Mutating a minibinder against an HTH merR-type domain

The target is an HTH merR-type domain-containing protein from Elusimicrobia bacterium RIFCSPLOWO2_12_FULL_39_28.

Target sequence: MNELTIGQVAKKARVNVMTVRYYEKRGIIPVPSRLSSGYRQYPPETVTQINFIKHAQVLGFSLKEITELLSLRVRDDDTCVDIKKRAEKKIAEIEGKIKTLKNMKKVLSKLTYACETRTPTTRECPILKALEQ

Starting binder sequence: KEELRRLIRLIARLLENGKLTDDERQDLRQFYYMFEDFLEDDDDDDDDFLEAIIRKFRKLYDRIINR

Here is the predicted structure of the unmutated complex.
Amino acid sequence: MNELTIGQVAKKARVNVMTVRYYEKRGIIPVPSRLSSGYRQYPPETVTQINFIKHAQVLGFSLKEITELLSLRVRDDDTCVDIKKRAEKKIAEIEGKIKTLKNMKKVLSKLTYACETRTPTTRECPILKALEQ
Amino acid sequence: KEELRRLIRLIARLLENGKLTDDERQDLRQFYYMFEDFLEDDDDDDDDFLEAIIRKFRKLYDRIINR
């Protein structure tokens, strides 16, 4: 497999070069070897690692959490239990966010219903009055 | 640190309300995540690197706004 420059990695993974440099600095991806010219050489697996990071971020994992996931991946078969535990923690966090959003929706729904049962002026708008408190 | 929070809020607004290409959306998400990470782990003397990231973000922002 031919090794990649930082620009090639960025293009293939559809990220900017600063993102690749940040992951290297953060230790999320391995420090690359260098050509005699001084340019960084990345193994092709680097693109796969960055795509892993991108997919995990979509699921709500922070870069800190993703670093921990990647460190667990280096271990042997017992890693799956630890990965599952971290996924379960993330699910609980997502469930908490869903509950919060549902409560926000309920409050706004009640306020809009109050406007529907009246014909308020701006001065008497229940939504505005509730936000003023 | 306060500037980073402002940049994060600005990115969130663009992602929610902006008319973005797929590439622009992905770049904005990456800036968002990097700025969040700086807020959590900013114990280092990373000011030059952070400034370079902010400069890159501002160029993207200007392209989006001036379109």

Every structure and binding effect described here is a computational prediction, not a measurement.

We begin with D27K/A52L. Binder Asp27, in helix 2, grazes target Asn16, and Ala52, in helix 3, grazes target Met18. Compared with the starting design, predicted binding is worse. No reliable placement emerges for this mutant, so contacts cannot explain the loss. The starting design remains the running best.

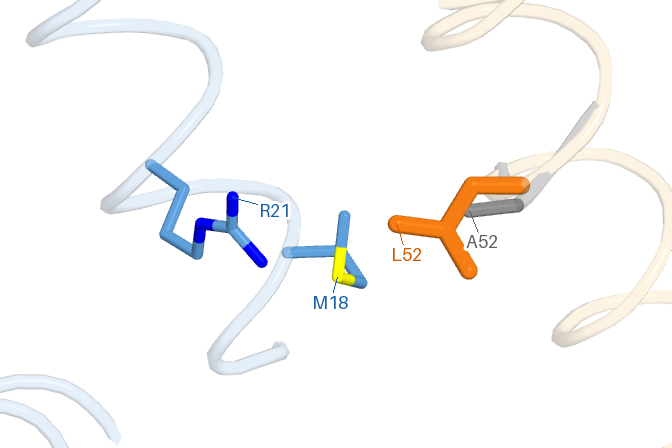
A52L beside target Met18 and Arg21, with the old side chain gray, the new one orange and target residues blue. The close-ups each come from a single predicted structure, whose polar contacts are dashed; the description keeps to bonds found in a majority of the models.

In F38E/F49M/A52R, loop-adjacent binder Phe38 in helix 2 rests on target Tyr22, Phe49 in helix 3 covers target Met18, Arg21, Tyr22 and Lys25, and Ala52 skims Met18. I'd call this a predicted winner. Glu38 keeps the Tyr22 contact and adds a hydrogen bond. Met49 gives up Met18, which Arg52 now lies against, despite the like charge of nearby target Arg21. Glutamate plausibly suits this basic surface, but no mutation is isolated. All three carry forward.

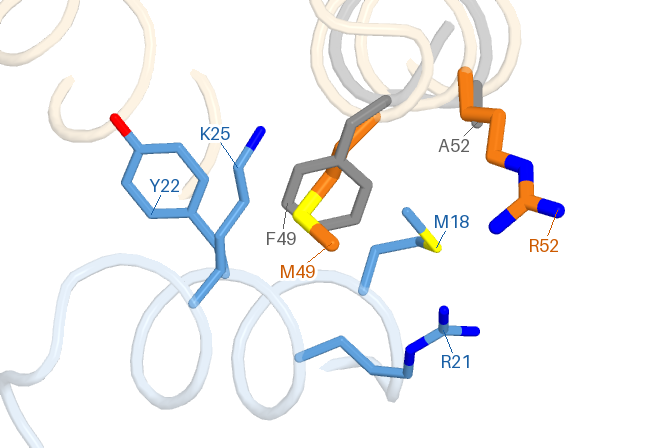
F49M and A52R with target Met18, Arg21, Tyr22 and Lys25.

Next is Y33L/D47E/I53V. Binder Tyr33, in helix 2, contacts target Gln57 and hydrogen-bonds to its backbone. Loop residue Asp47 has no steady partner, and Ile53, in helix 3, touches target Met18 and Tyr22. Predicted affinity stays at baseline. Leu33 trades the hydrogen bond for contact with target Ser62, Leu63 and Ile66, Val53 keeps only Met18, and Glu47 stays free. Gains and losses may cancel, and nothing is kept.

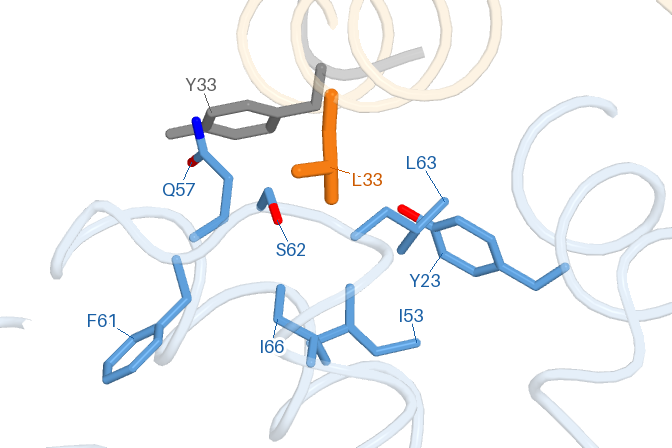
Y33L with target Gln57, Ser62, Leu63, Ile66 and their neighbors.

M34Q alters a helix 2 methionine that lies against target Tyr22. Binding is expected to fall sharply relative to the running best. The mutant has no dependable pose. Glutamine is similar in size but polar, so the likely problem is burying an amide where a nonpolar chain belongs.

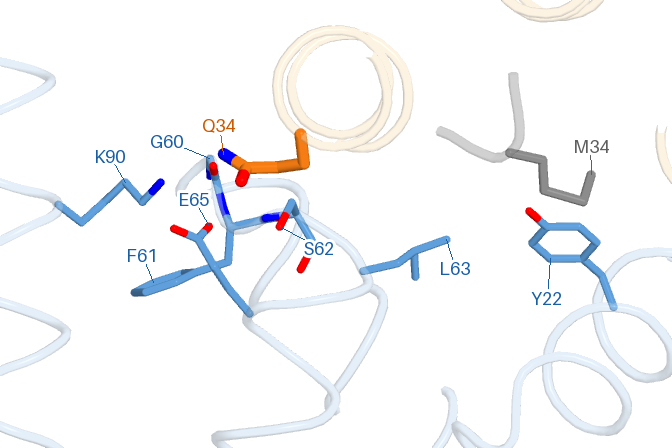
M34Q laid onto the earlier design's pose, with target Tyr22, Leu63 and surrounding residues.

Y33N replaces the binder tyrosine that bonds to the backbone of target Gln57. If it is introduced, modelled binding stays about the same. Asn33 touches target Gln57 and Leu63 and hydrogen-bonds to the backbone of Phe61. The aromatic ring appears dispensable, though we keep Tyr33.

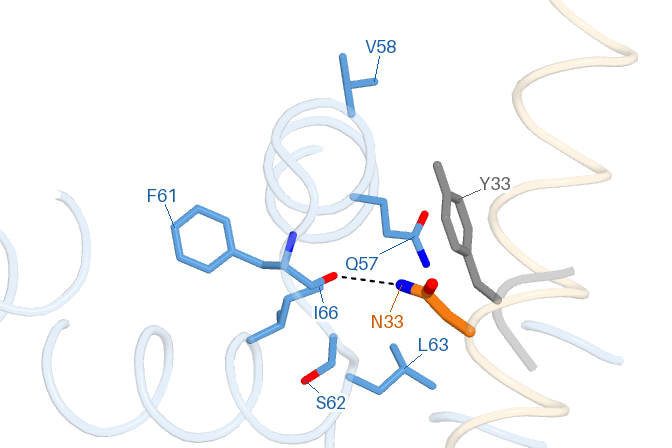
Y33N with target Gln57, Phe61, Leu63 and nearby residues.

Y33R changes the same neighbor of target Gln57. Against the running best, its computed binding is worse. The model cannot settle on a pose. Since smaller, uncharged residues were tolerated here, arginine's length or positive charge is a reasonable suspect.

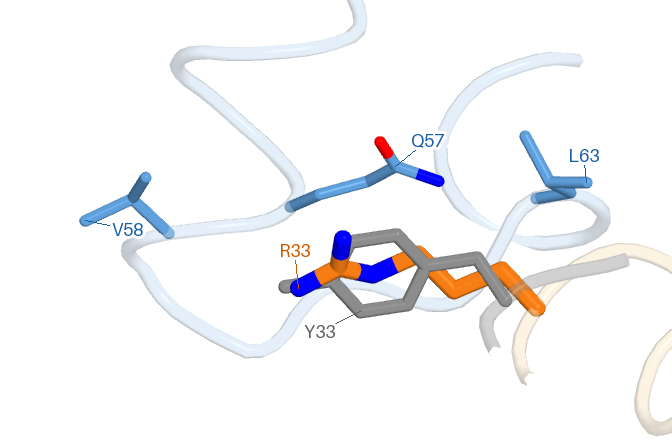
Y33R with target Gln57, Val58 and Leu63.

I53F changes the binder isoleucine resting on target Met18 and Tyr22. I'd call it a loser for predicted binding. No trustworthy pose results. Valine was accommodated in an earlier combination, so a rigid phenyl ring may simply be too large.

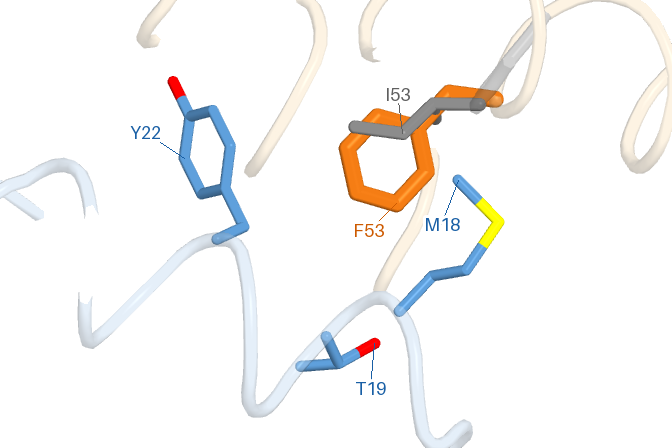
I53F with target Met18, Thr19 and Tyr22.

In F31Y/I53V, binder Phe31 in helix 2 only brushes target Asn16, while Ile53 meets Met18 and Tyr22. With the running best as the baseline, the pair raises predicted affinity. The new Tyr31 hydroxyl hydrogen-bonds to Asn16, and Val53 retains Met18. Binder Asp27 also settles against Asn16, and Met34 reaches target Thr19. The added bond is an attractive explanation, but neither mutation is tested alone. This becomes the running best.

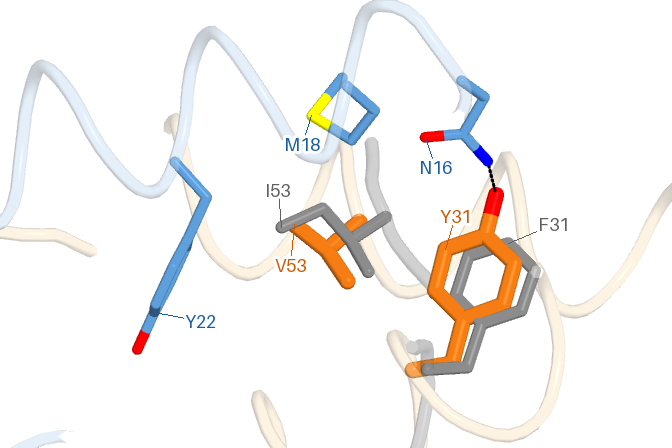
I53V and F31Y with target Asn16, Met18 and Tyr22.

Q26E/M34L/D37W lies entirely in helix 2. Binder Gln26 grazes target Arg14 and Lys54, and Met34 contacts Thr19 and Tyr22. Asp37 hydrogen-bonds to target Tyr22, touches Leu63 and forms a salt bridge with Arg26. Binding is expected to decrease greatly. Glu26 remains peripheral, Leu34 loses Thr19, and Trp37 meets Tyr22, Ile28 and Leu63 without polar bonds. Binder Gln30 loses target Thr19 and Tyr23, suggesting that the altered shapes displace the helix.

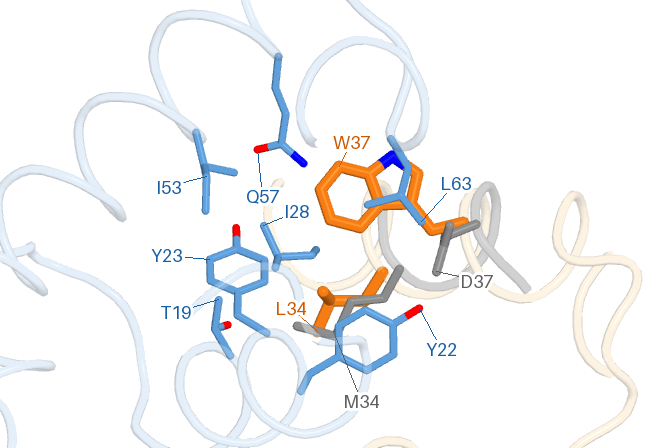
D37W and M34L with target Thr19, Tyr22, Ile28, Leu63 and their neighbors.

In Y33L/D43E/D62N, binder Tyr33 leans on target Gln57, while Asp43 in the loop and Asp62 in helix 3 have no lasting contacts. With these mutations, modelled binding weakens. Leu33 again reaches target Ser62, Leu63 and Ile66, and the other two remain unengaged. Binder Asp37 loses packing against target Tyr22, but that also happened in the neutral Y33L mutant, so the contacts leave this result unexplained.

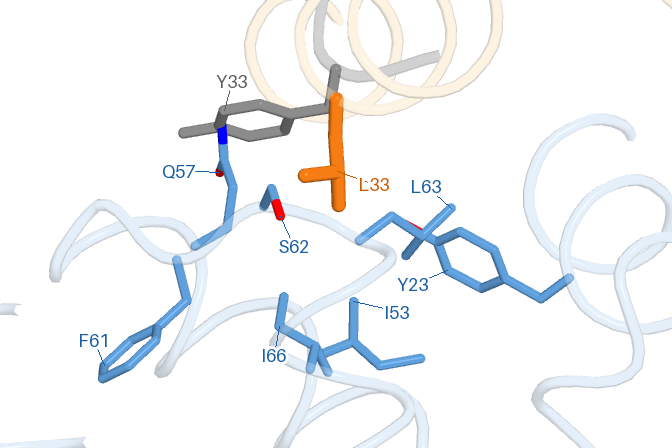
Y33L with target Gln57, Ser62, Leu63, Ile66 and adjacent residues.

D37H replaces the binder aspartate that engages target Tyr22, Arg26 and Leu63. Set against the running best, its predicted binding is better. His37 fits against target Tyr22, Leu63 and Lys64. Binder Glu38 takes over the Arg26 salt bridge, the Met34 backbone bonds to Tyr22, and Asp27 bonds to target Asn16. A compact ring probably fills this partly nonpolar site while its neighbor supplies the charge. D37H carries forward.

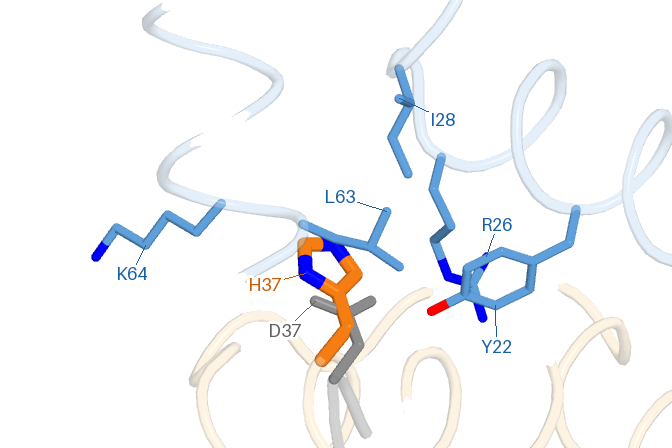
D37H with target Tyr22, Arg26, Ile28, Leu63 and Lys64.

In D27L/E40Q, binder Asp27 hydrogen-bonds to target Asn16, and Glu40, in helix 2, skims target Ser62 and Lys64. I'd call the pair a predicted loser. Leu27 touches Asn16 but cannot bond to it, and Gln40 no longer reaches Lys64. Removing two negative charges near a basic target may contribute.

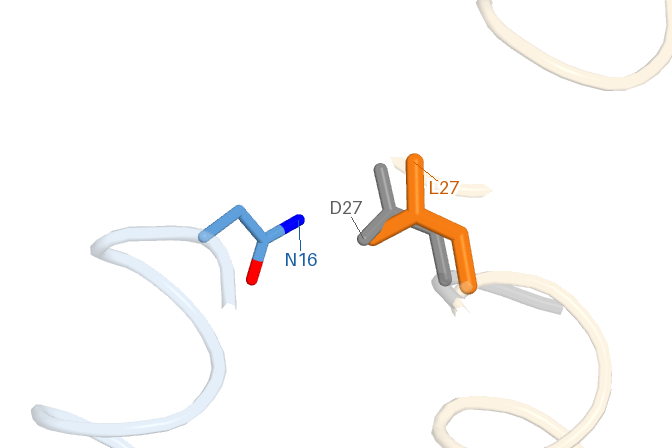
D27L beside target Asn16.

E38H/L50E/K56R changes binder Glu38, which bonds to target Tyr22 and Arg26, and two helix 3 residues: Leu50, grazing Arg26, and Lys56, resting on target Met18. Predicted affinity drops far below the running best. His38 hydrogen-bonds to Arg26 but loses the salt bridge and Tyr22. Glu50 finds no partner, Arg56 hardly reaches Met18, and binder Tyr31 loses its bond to target Asn16. The loss at 38 looks costly, although burying Glu50 could also disturb the binder's fold.

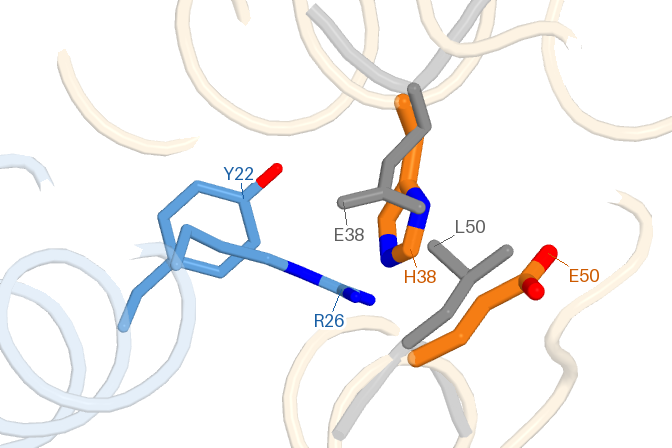
E38H and L50E with target Tyr22 and Arg26.

D43Y alters a binder loop residue with no steady target contact. Binding is expected to stay level. Tyr43 merely brushes target Arg26, and binder Asp41 gains a salt bridge to target Lys64. The position seems too peripheral to matter much, and Asp43 stays.

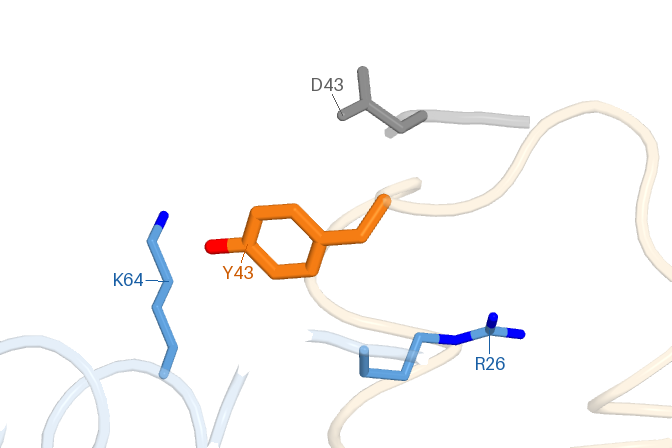
D43Y with target Arg26 and Lys64.

In D45F/M49Y/R52N, binder loop residue Asp45 pairs with target Arg26, Met49 spans target Arg21, Tyr22, Lys25 and Arg26, and Arg52 sits near Arg21. If these are introduced, modelled binding weakens severely. No convincing pose remains. Losing a salt bridge and stiffening the side chain at 49 could outweigh any relief of repulsion at 52, but that is conjecture.

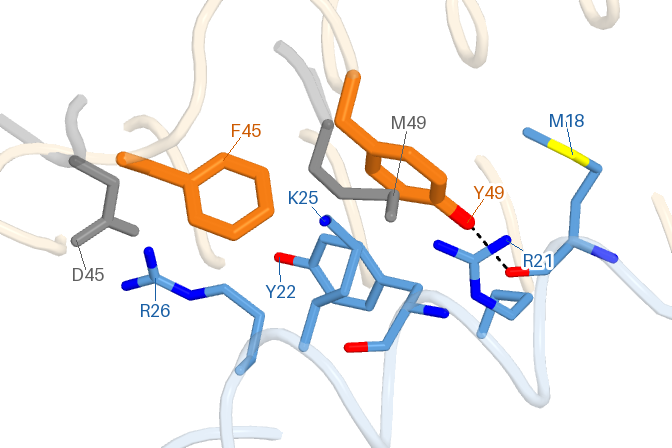
M49Y and D45F with target Met18, Arg21, Tyr22, Lys25 and Arg26.

D27V/E40L/L50F replaces binder Asp27, bonded to target Asn16, along with Glu40, which grazes target Ser62 and Lys64, and Leu50, which grazes Arg26. Its computed binding is far worse than the running best's. Val27 scarcely reaches Asn16, Leu40 loses contact, and Phe50 only skims target Tyr22 and Arg26. Binder Tyr31 loses its bond to Asn16, and Met49 loses Arg26. The added hydrophobic groups apparently find little to bury against.

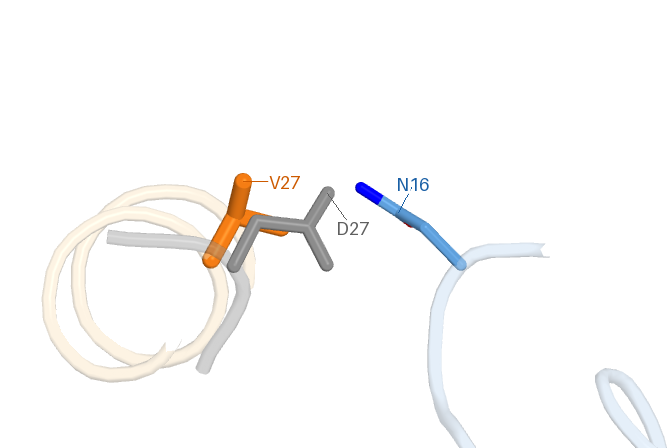
D27V beside target Asn16.

D27S/D44P changes the same binder partner of target Asn16 and a loop aspartate without steady contacts. I'd call it a loser in the prediction. Ser27 still hydrogen-bonds to Asn16 and Pro44 stays free, but binder Tyr31 loses its bond to Asn16, and Gln30 its bond to target Gln57. One hydrogen bond at 27 is apparently insufficient, though proline may also distort the loop.

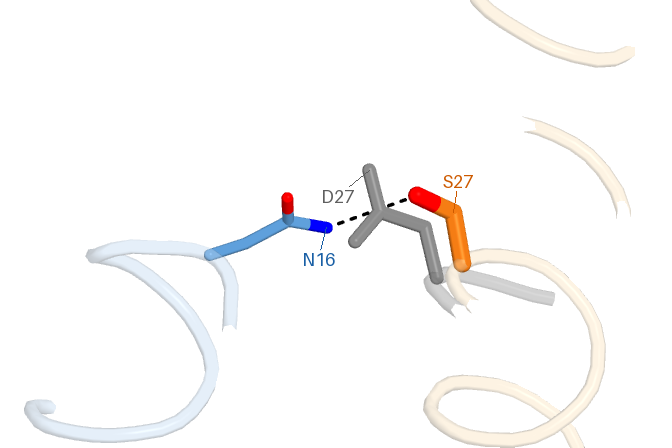
D27S beside target Asn16.

K56D reverses the charge of the binder lysine lying against target Met18. Predicted affinity holds at baseline. Asp56 still touches Met18, so charge seems unimportant here. Binder Asp27 loses its hydrogen bond to target Asn16 without a net penalty, a warning against crediting that bond alone. Lys56 stays.

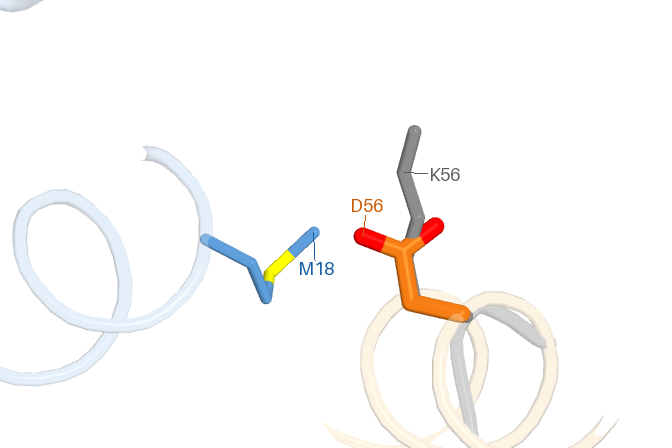
K56D beside target Met18.

The best design overall carries F31Y/D37H/F38E/M49/A52R/I53V, where Met49 comes from F49M. It is predicted to bind far better than the start, with a confidently modelled interface.

Final binder sequence: KEELRRLIRLIARLLENGKLTDDERQDLRQYYYMFEHELEDDDDDDDDMLERVIRKFRKLYDRIINR

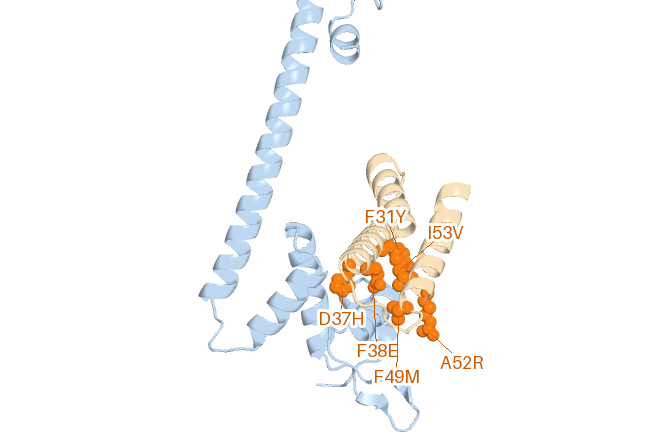
The final complex, with the target pale blue, the binder pale orange and side chains that differ from the start as orange spheres.

The predictions favor a binder that surrounds target Tyr22: methionine at 34, a compact histidine at 37, glutamate at 38 and flexible methionine at 49. Acidic side chains at binder 38, 45 and 47 complement target Arg26. Along helix 2, Asp27 and Tyr31 offer polar partners to target Asn16, and Gln30 bonds to target Tyr23 and Gln57. Target Met18 suits a modest aliphatic residue at binder 53, while binder positions 33, 43 and 56 allow some variation.

The predictions disfavor glutamine at binder 34, arginine at 33 and phenylalanine at 53, each tested alone. With less certainty, because the mutations came in groups, they also argue against tryptophan at 37, tyrosine at 49, replacing Leu50, and giving up the acids at 27, 38, 40 and 45.